Editing a minibinder against a bacterial DUF6597 domain-containing transcriptional factor

The site on this bacterial DUF6597 domain-containing transcriptional factor posed a problem of covering a broad, oily surface. Aromatic and aliphatic side chains from its strands and neighbouring helices formed the middle, with charged groups and exposed backbone around the rim. A binder had to fit the nonpolar shapes while compensating any polar group it took out of water.

Target sequence: MNYKTFQPCSDLKSLVKCYWMLEVPASDYSERQRIVPDGCIEMAFILGDDIKRFTSRDAFILQPRAMVLGQTLEAFYIQPTGYVNTFAIRFYPYGFANFVTAPIHDLANKETPLAQLFGEIPSRELEQQIIPATDTAAADRRCRTIPLEQA

Starting binder, 76 residues: MSLLAKLLILILQSIIDAAIANLKRNDDDDDDDGVSPDDVKKIYEFLKDFFKNNPEALEELEKAYEEFEEIEEEFQ

Here is the predicted structure of the unmutated complex.
């Protein structure tokens, strides 16, 4: 198990709380790990094998390989499927909100694929994520919420 | 280019800076307790594929990684 944490450069200290990296060799024995909320939004890249996130005792999803994990209110469980190699960024939530068009509350308690947030995938997928609030007014809000805290 | 793309490029640069700082600390044991060049390469290659349809982002990523490779060679 190799776990590393780093501090951001000065330009990013108001936005990024820290980076972390984790590398764990594949094992026949893989326990569910309890993840406790700390109020941060995380952006994570799964560079190794898939990781399960449990939605109930008996059900799970595979976490996206590039994702934003929004603020979570309760602990949740993950379980590696093999070799773990993860790089992640912990963001202060209010800083991060300036880099996405979706309201930060729409990201809470779930993983959102990163490509849906960057617009590198067709806008239809991004709109589908936020469509419950994406009438004409929401589209106008999205244009107006292009970040104010860039400096 | 989107603000999230700019953010990811800045994050890669921050990781590169951490890797350079680790090289300068002369901490060369088998257990790498700082950012390694391999860590930088893995992240770079992931982002390169992620931005495969974004030539502006790819150009910035490649410039940052090439600069890192030049610096890394000086510590060999």
């Amino acid at each position: 198990m190799n776990y590393k944490t780093f501090q951001p450069c000065s330009d990013l200290k108001s936005l990024v709380k820290c980076y972390w990296m984790l590398e764990v060799p594949a094992s026949d024995y893989s326990e569910r790990q309890r993840i406790v909320p700390d109020g941060c939004i995380e952006m994570a890249f799964i560079l190794g094998d898939d990781i399960k996130r449990f939605t109930s005792r008996d059900a799970f999803i595979l976490q996206p390989r590039a994702m934003v994990l929004g603020q979570t209110l309760e602990a949740f469980y993950i379980q590696p499927t093999g070799y773990v190699n993860t790089f992640a960024i912990r963001f202060y939530p209010y800083g991060f909100a300036n880099f996405v068009t979706a309201p930060i509350h729409d990201l809470a308690n779930k993983e959102t694929p990163l490509a849906q947030l960057f617009g590198e995938i067709p806008s239809r997928e991004l709109e589908q994520q936020i469509i419950p609030a994406t009438d004409t007014a929401a589209a106008d809000r999205r244009c107006r919420t292009i970040p104010l805290e860039q400096a | 280019m989107s603000l999230l793309a700019k953010l990811l490029i800045l994050i890669l640069q921050s990781i590169i800076d951490a890797a350079i700082a680790n090289l300068k600390r002369n901490d060369d044991d088998d257990d790498d307790d700082g950012v390694s060049p391999d860590d930088v390469k893995k992240i770079y290659e992931f982002l390169k594929d992620f931005f495969k349809n974004n030539p502006e982002a790819l150009e910035e990523l490649e410039k940052a990684y090439e600069e890192f490779e030049e610096i890394e060679e000086e510590f060999q």

All structures were computed, and each change in binding was a model's assessment of the interface, with nothing measured.

In the starting model, the binder's first helix laid L4, L7, L8, L10, I11 and I15 on the nonpolar surface, while S14 hydrogen-bonded to target Y19 and the backbone of target C9. The binder's connecting loop touched the target through G34 and V35. Its second helix added I43, F46, L47 and F50 to the packing, and D39 formed a salt bridge with target K4. Each candidate was made from the incumbent, the best design up to that point.

Candidate 1. I15→L gave a poorer predicted binder than the starting design. The isoleucine, in the first helix, had rested against target F87. Leucine kept that contact and reached target M21, but the binder shifted, and its S14 lost the hydrogen bonds to target C9 and Y19 along with its packing against the tyrosine. Moving the side chain's branch point outward may have been enough to disturb the polar contacts next door.

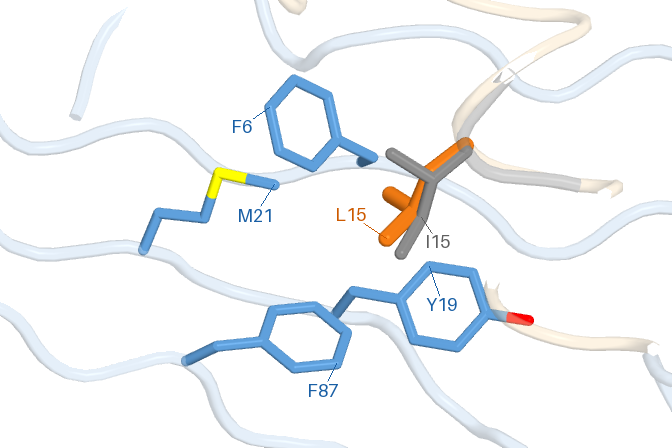
Binder edit I15→L near target F6, Y19, M21 and F87, with the old binder laid onto the new pose, the old side chain in gray, the new one in orange and target residues in blue. Here and below, any dashes link polar atoms that lie close in one sampled model; a bond that most other predictions lack is treated as absent in the text.

Candidate 2. L47→A was predicted to be deleterious. From the second helix, leucine had touched target F45, whereas alanine made no lasting contact with the target. A new contact between binder L3 and target F99 did not compensate. The smaller side chain may have left a gap, either at the interface or within the binder.

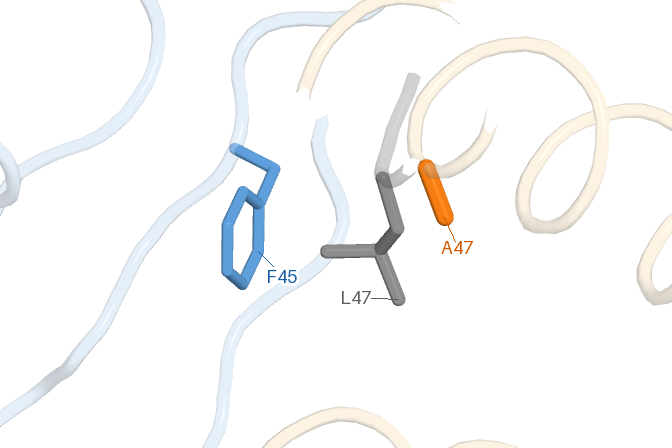
Binder edit L47→A beside target F45.

Candidate 3. S2→W/I43→L made a poorer predicted binder. Near the binder's N terminus, serine had only grazed target E120, and tryptophan lay against target P122. In the second helix, leucine preserved isoleucine's contact with target F87. The pose moved, and binder L3 met target F99. These contacts did not explain the decline, and neither edit was tested alone.

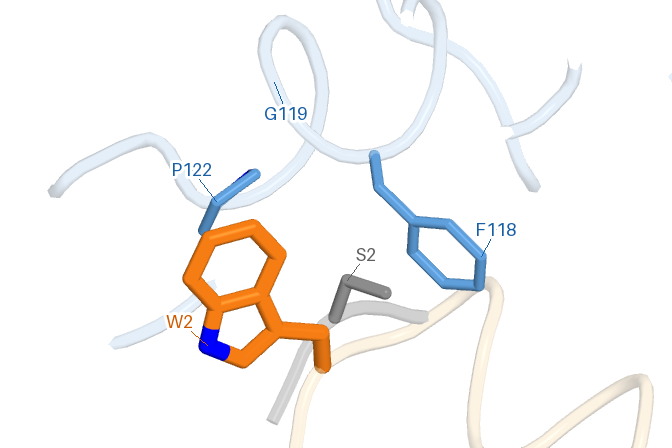
Binder edit S2→W near target F118, G119 and P122, with the old binder superimposed on the new pose.

Candidate 4. L7→F was predicted to be about neutral, so the starting design remained the incumbent. Leucine, in the first helix, had contacted target F91 and F99. Phenylalanine kept both and extended to target L15, M43 and I89, with a shift in pose. This nonpolar pocket evidently had room for a ring, although the rearrangement may have offset the extra packing.

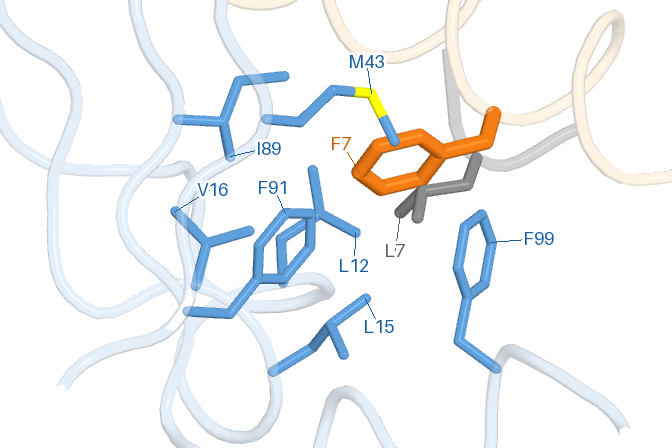
Binder edit L7→F among target L12, L15, V16, M43, I89, F91 and F99.

Candidate 5. With F50→Y, the design became a poorer predicted binder. The second-helix ring left target L114 for target F45 and A66 as the binder repositioned. Some contacts formed, including binder L4 with target M43, but binder I11 parted from target F87, binder D39 from target M21, and binder G34 lost its backbone hydrogen bond to target K4. The added hydroxyl plausibly fitted badly in the ring's original nonpolar setting.

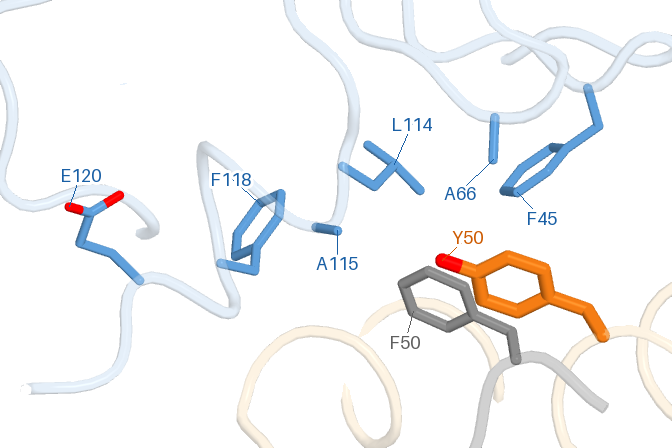
Binder edit F50→Y with target F45, A66, L114 and F118.

Candidate 6. L7→E was predicted to be strongly deleterious. Glutamate retained the contact with target F99 but lost the one with target F91. The size of the decline suggested a cost beyond lost packing: a carboxylate at this pocket would have to shed water with no positive partner to receive it.

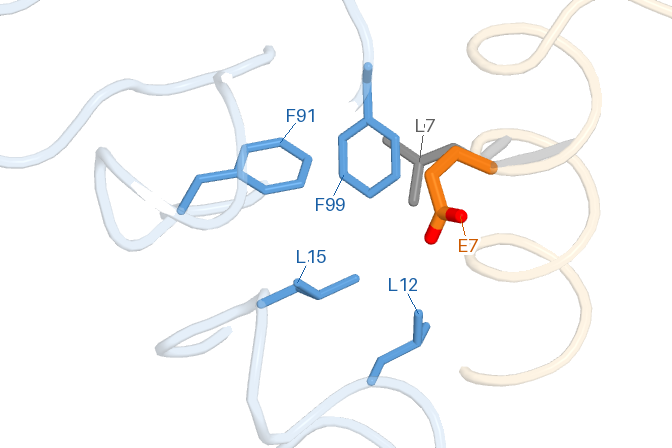
Binder edit L7→E facing target L12, L15, F91 and F99.

Candidate 7. L7→T yielded a poorer predicted binder. Threonine also kept target F99 and lost F91. Elsewhere, binder I11 came away from target F87 and binder L3 picked up target F99. Threonine was probably too short and polar to replace leucine, though its lack of charge may explain why it cost less than glutamate.

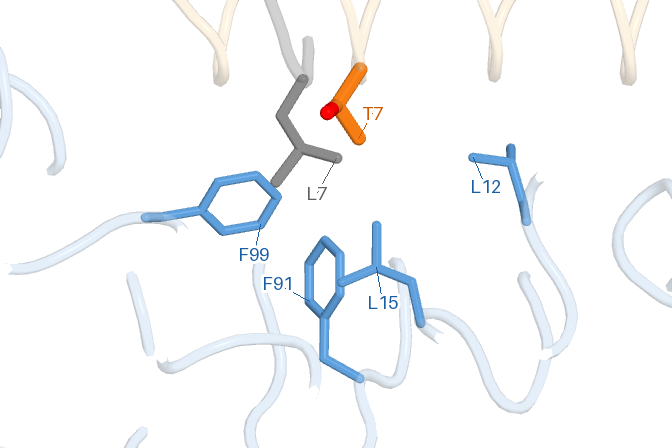
Binder edit L7→T facing target L12, L15, F91 and F99.

Candidate 8. The prediction for L8→D was deleterious. This first-helix leucine had covered target F45, while aspartate only brushed target M43 and F45. Binder L7 and I15 gained contacts with target M43 and M21 respectively, but binder S14 lost its hydrogen bond to target C9. A short, charged side chain was a likely mismatch for the oily surface, and aspartate also tends to weaken a helix from within.

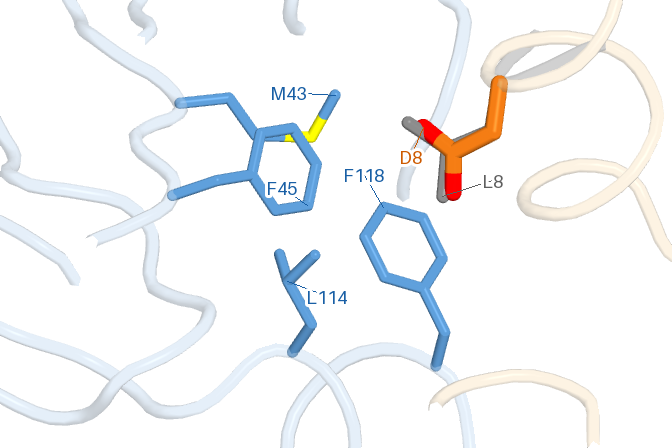
Binder edit L8→D near target M43, F45, L114 and F118.

Candidate 9. L3→K gave a better predicted binder and became the incumbent. At the start of the first helix, leucine had made only glancing contact with target N98, F99 and Q150. Lysine formed a hydrogen bond to the backbone of target N98. The gain plausibly came from exchanging a little-used hydrophobic group for a long, flexible donor that could reach the target's backbone while staying partly in water.

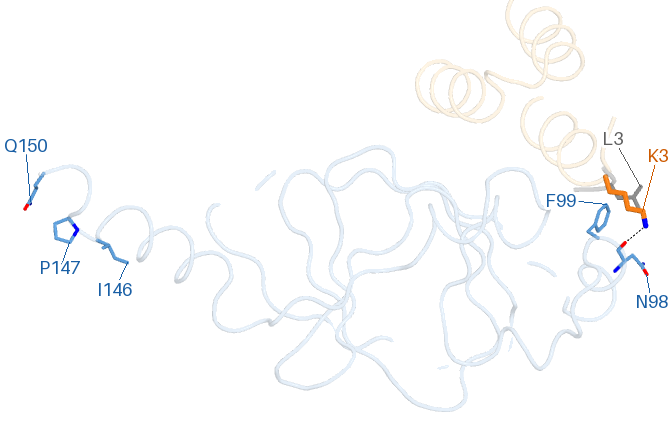
Binder edit L3→K near target N98, F99, I146, P147 and Q150.

Candidate 10. L7→F/S14→D was predicted to be beneficial, and both edits joined K3 in the new incumbent. Phenylalanine added target L12, L15, V16, M43 and I89 to leucine's contacts with F91 and F99. Aspartate preserved serine's hydrogen bonds to target Y19 and the C9 backbone, stayed against Y19, and also nestled against target P8 and C9. Binder K3 moved its hydrogen bond from the backbone of target N98 to that of F99 and lay against that residue, while binder L47 drew back from target F45. A carboxylate suits backbone amide and tyrosine hydroxyl donors, which offered one explanation. However, L7→F had been neutral only in a design without K3, and S14→D was never tried alone, so the credit belonged to the pair.

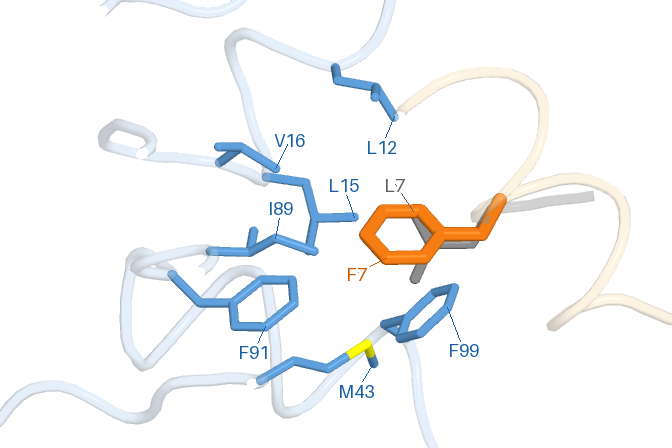
Binder edit L7→F surrounded by target L12, L15, V16, M43, I89, F91 and F99.

Candidate 11. D14→V produced a far poorer predicted binder. The model could not place it on the target with confidence, so no new contacts could be read. Valine's side chain cannot make the hydrogen bonds to target C9 and Y19 that both serine and aspartate had made, which suggested that those bonds helped hold the first helix in position.

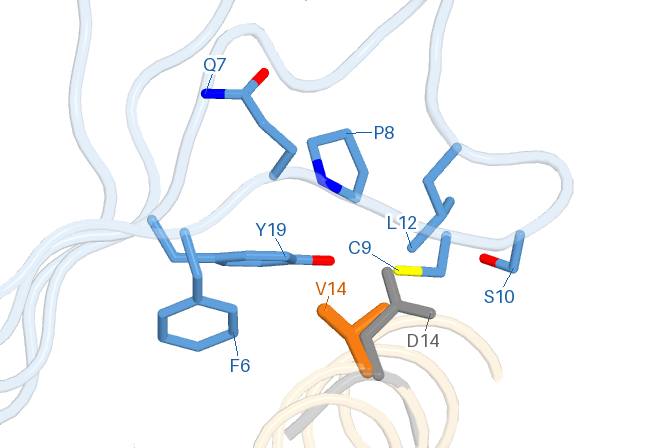
Binder edit D14→V near target P8, C9, L12 and Y19, with the variant laid onto the earlier design's pose.

Candidate 12. L47→I was predicted to be deleterious. The incumbent's leucine only skimmed target F45, whereas isoleucine settled against it, and binder D17 gained a contact with target C9. The contacts did not account for the result. Since alanine had also fared worse here, leucine's shape may have mattered to the binder's own helical packing.

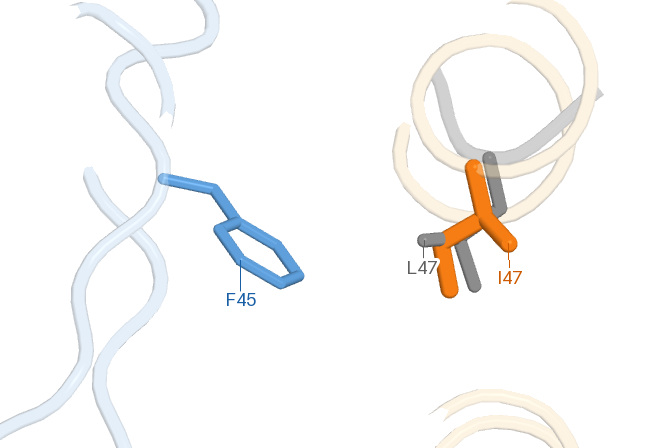
Binder edit L47→I beside target F45.

Candidate 13. L4→D/F46→Q resulted in a much poorer predicted binder. In the first helix, aspartate kept leucine's contact with target F118 but lost L114. In the second, glutamine kept target F45 and L47 but lost R65 and A66. The pose changed, and despite some new packing along the first helix, binder K3 let go of target F99 and binder F7 of target M43. Making both helices more polar probably weakened coverage of the oily surface, but the cost could not be divided between the edits.

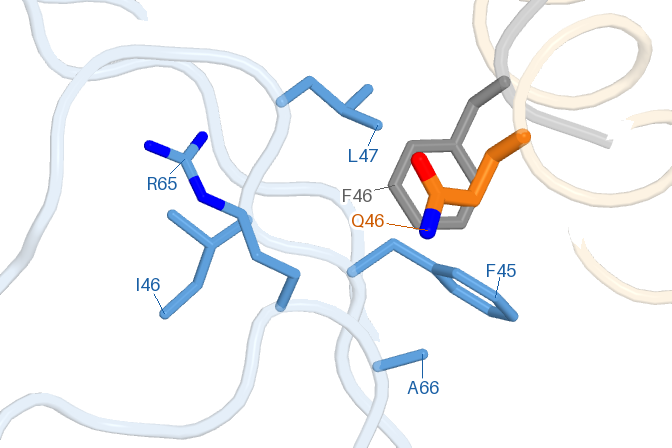
Binder edit F46→Q with target F45, I46, L47, R65 and A66.

Candidate 14. I15→Y was a deleterious edit in the prediction. Isoleucine had contacted target F6 and F87. Tyrosine added target Y19 and M21, plus hydrogen bonds to the backbones of target W20 and A88. Meanwhile, binder F7 lost target I89 and binder I11 lost target F87. As with leucine at this position, local gains seemed to come at the expense of other residues on the helix.

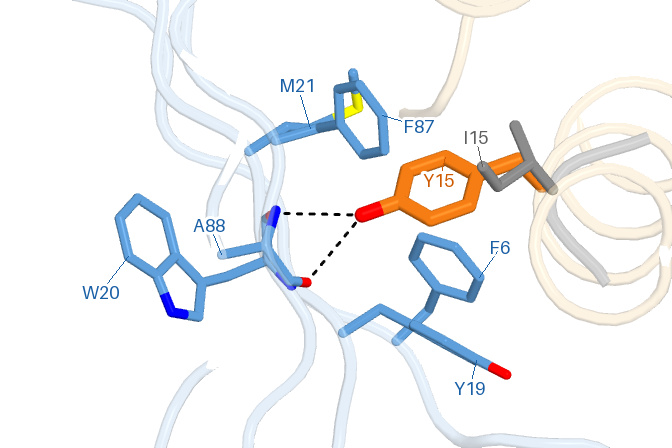
Binder edit I15→Y among target F6, Y19, W20, M21, F87 and A88.

Candidate 15. G34→D left predicted binding about unchanged and was not carried forward. This loop residue hydrogen-bonded to target K4 through its own backbone both before and after, which may explain the tolerance. The new carboxylate formed no salt bridge with that lysine. Elsewhere, binder D17 met target C9 while binder D14 lost its hydrogen bond to it, so that particular bond appeared dispensable here.

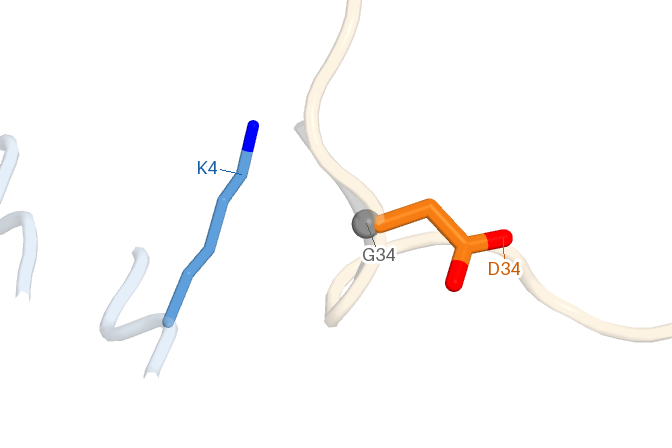
Binder edit G34→D beside target K4.

Candidate 16. F7→H made the design a poorer predicted binder. Of the pocket residues that phenylalanine had touched, histidine retained only target F99, and a contact between binder D17 and target C9 did not make up the difference. Aromaticity alone seemed insufficient, presumably because the smaller imidazole ring carries nitrogens that need hydrogen-bond partners.

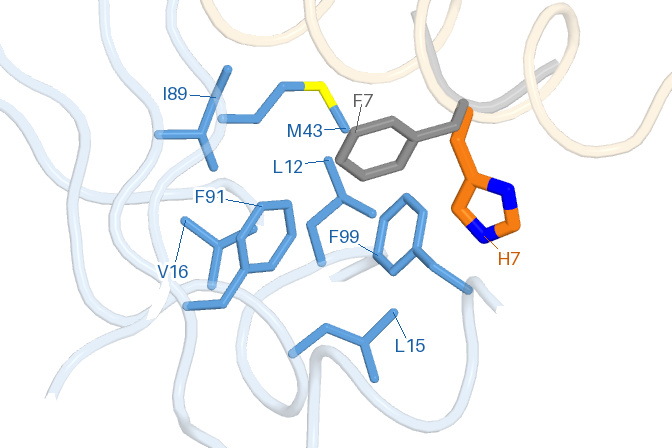
Binder edit F7→H with target L12, L15, V16, M43, I89, F91 and F99.

Candidate 17. F7→Y/I15→V was predicted to be roughly neutral, and the incumbent stayed. Tyrosine touched only target L12 and F99, giving up the rest of the pocket. Valine kept target F6 and F87 and added M21. Binder K3 returned its hydrogen bond from the backbone of target F99 to that of N98, and binder D17 contacted target C9. Valine shares isoleucine's β-branching and tyrosine keeps a large ring, so both may have been tolerated, or their effects may have cancelled.

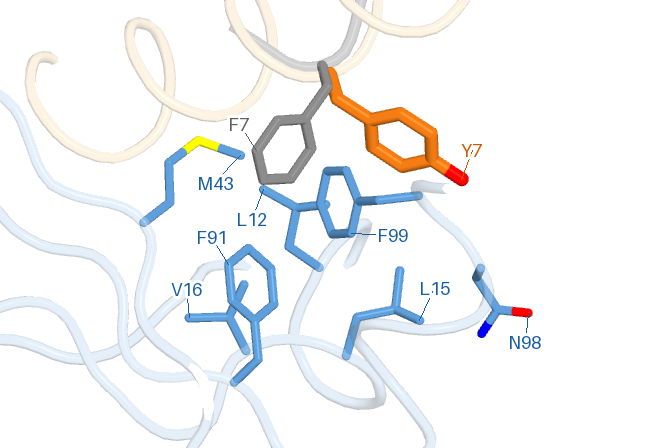
Binder edit F7→Y near target L12, L15, V16, M43, F91, N98 and F99.

The best design overall was candidate 10, carrying L3→K/L7→F/S14→D. It was a far better predicted binder than the starting design, and its interface was modelled with confidence.

Final binder: MSKLAKFLILILQDIIDAAIANLKRNDDDDDDDGVSPDDVKKIYEFLKDFFKNNPEALEELEKAYEEFEEIEEEFQ

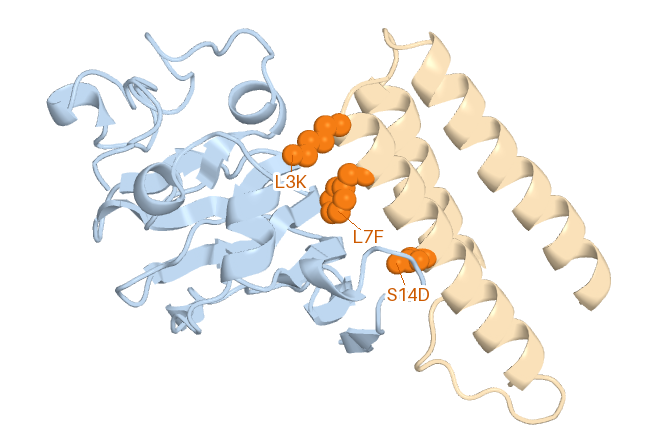
The whole final complex, with the target in pale blue, the binder in pale orange and the side chains that differ from the start as orange spheres.

The predictions favored a hydrophobic face spanning both binder helices, with hydrogen bonds at its edges. Binder position 7 called for a sizeable, mostly nonpolar side chain facing target F91 and F99. Leucine and phenylalanine both served, while threonine, histidine and especially glutamate were disfavored. Binder position 15 did best with isoleucine against target F87, with valine a possible alternative. The models also preferred binder L8 over target F45, F50 against target L114, and leucine at position 47. Binder L4 and F46 looked worth keeping, although they were only tested together.

At the rim, the predictions favored lysine at binder position 3, within reach of the backbone of target N98 or F99, and a small hydrogen-bonding residue at position 14 facing target C9 and Y19, with aspartate alongside F7 the best combination seen. Binder I11 and the salt bridges from binder D39 and K42 to target K4 and E23 also belonged to the final interface but were never edited. The changes to avoid were charged or small polar groups on the oily face, valine at position 14, and substitutions that gained contacts locally while pulling neighbouring residues off the target.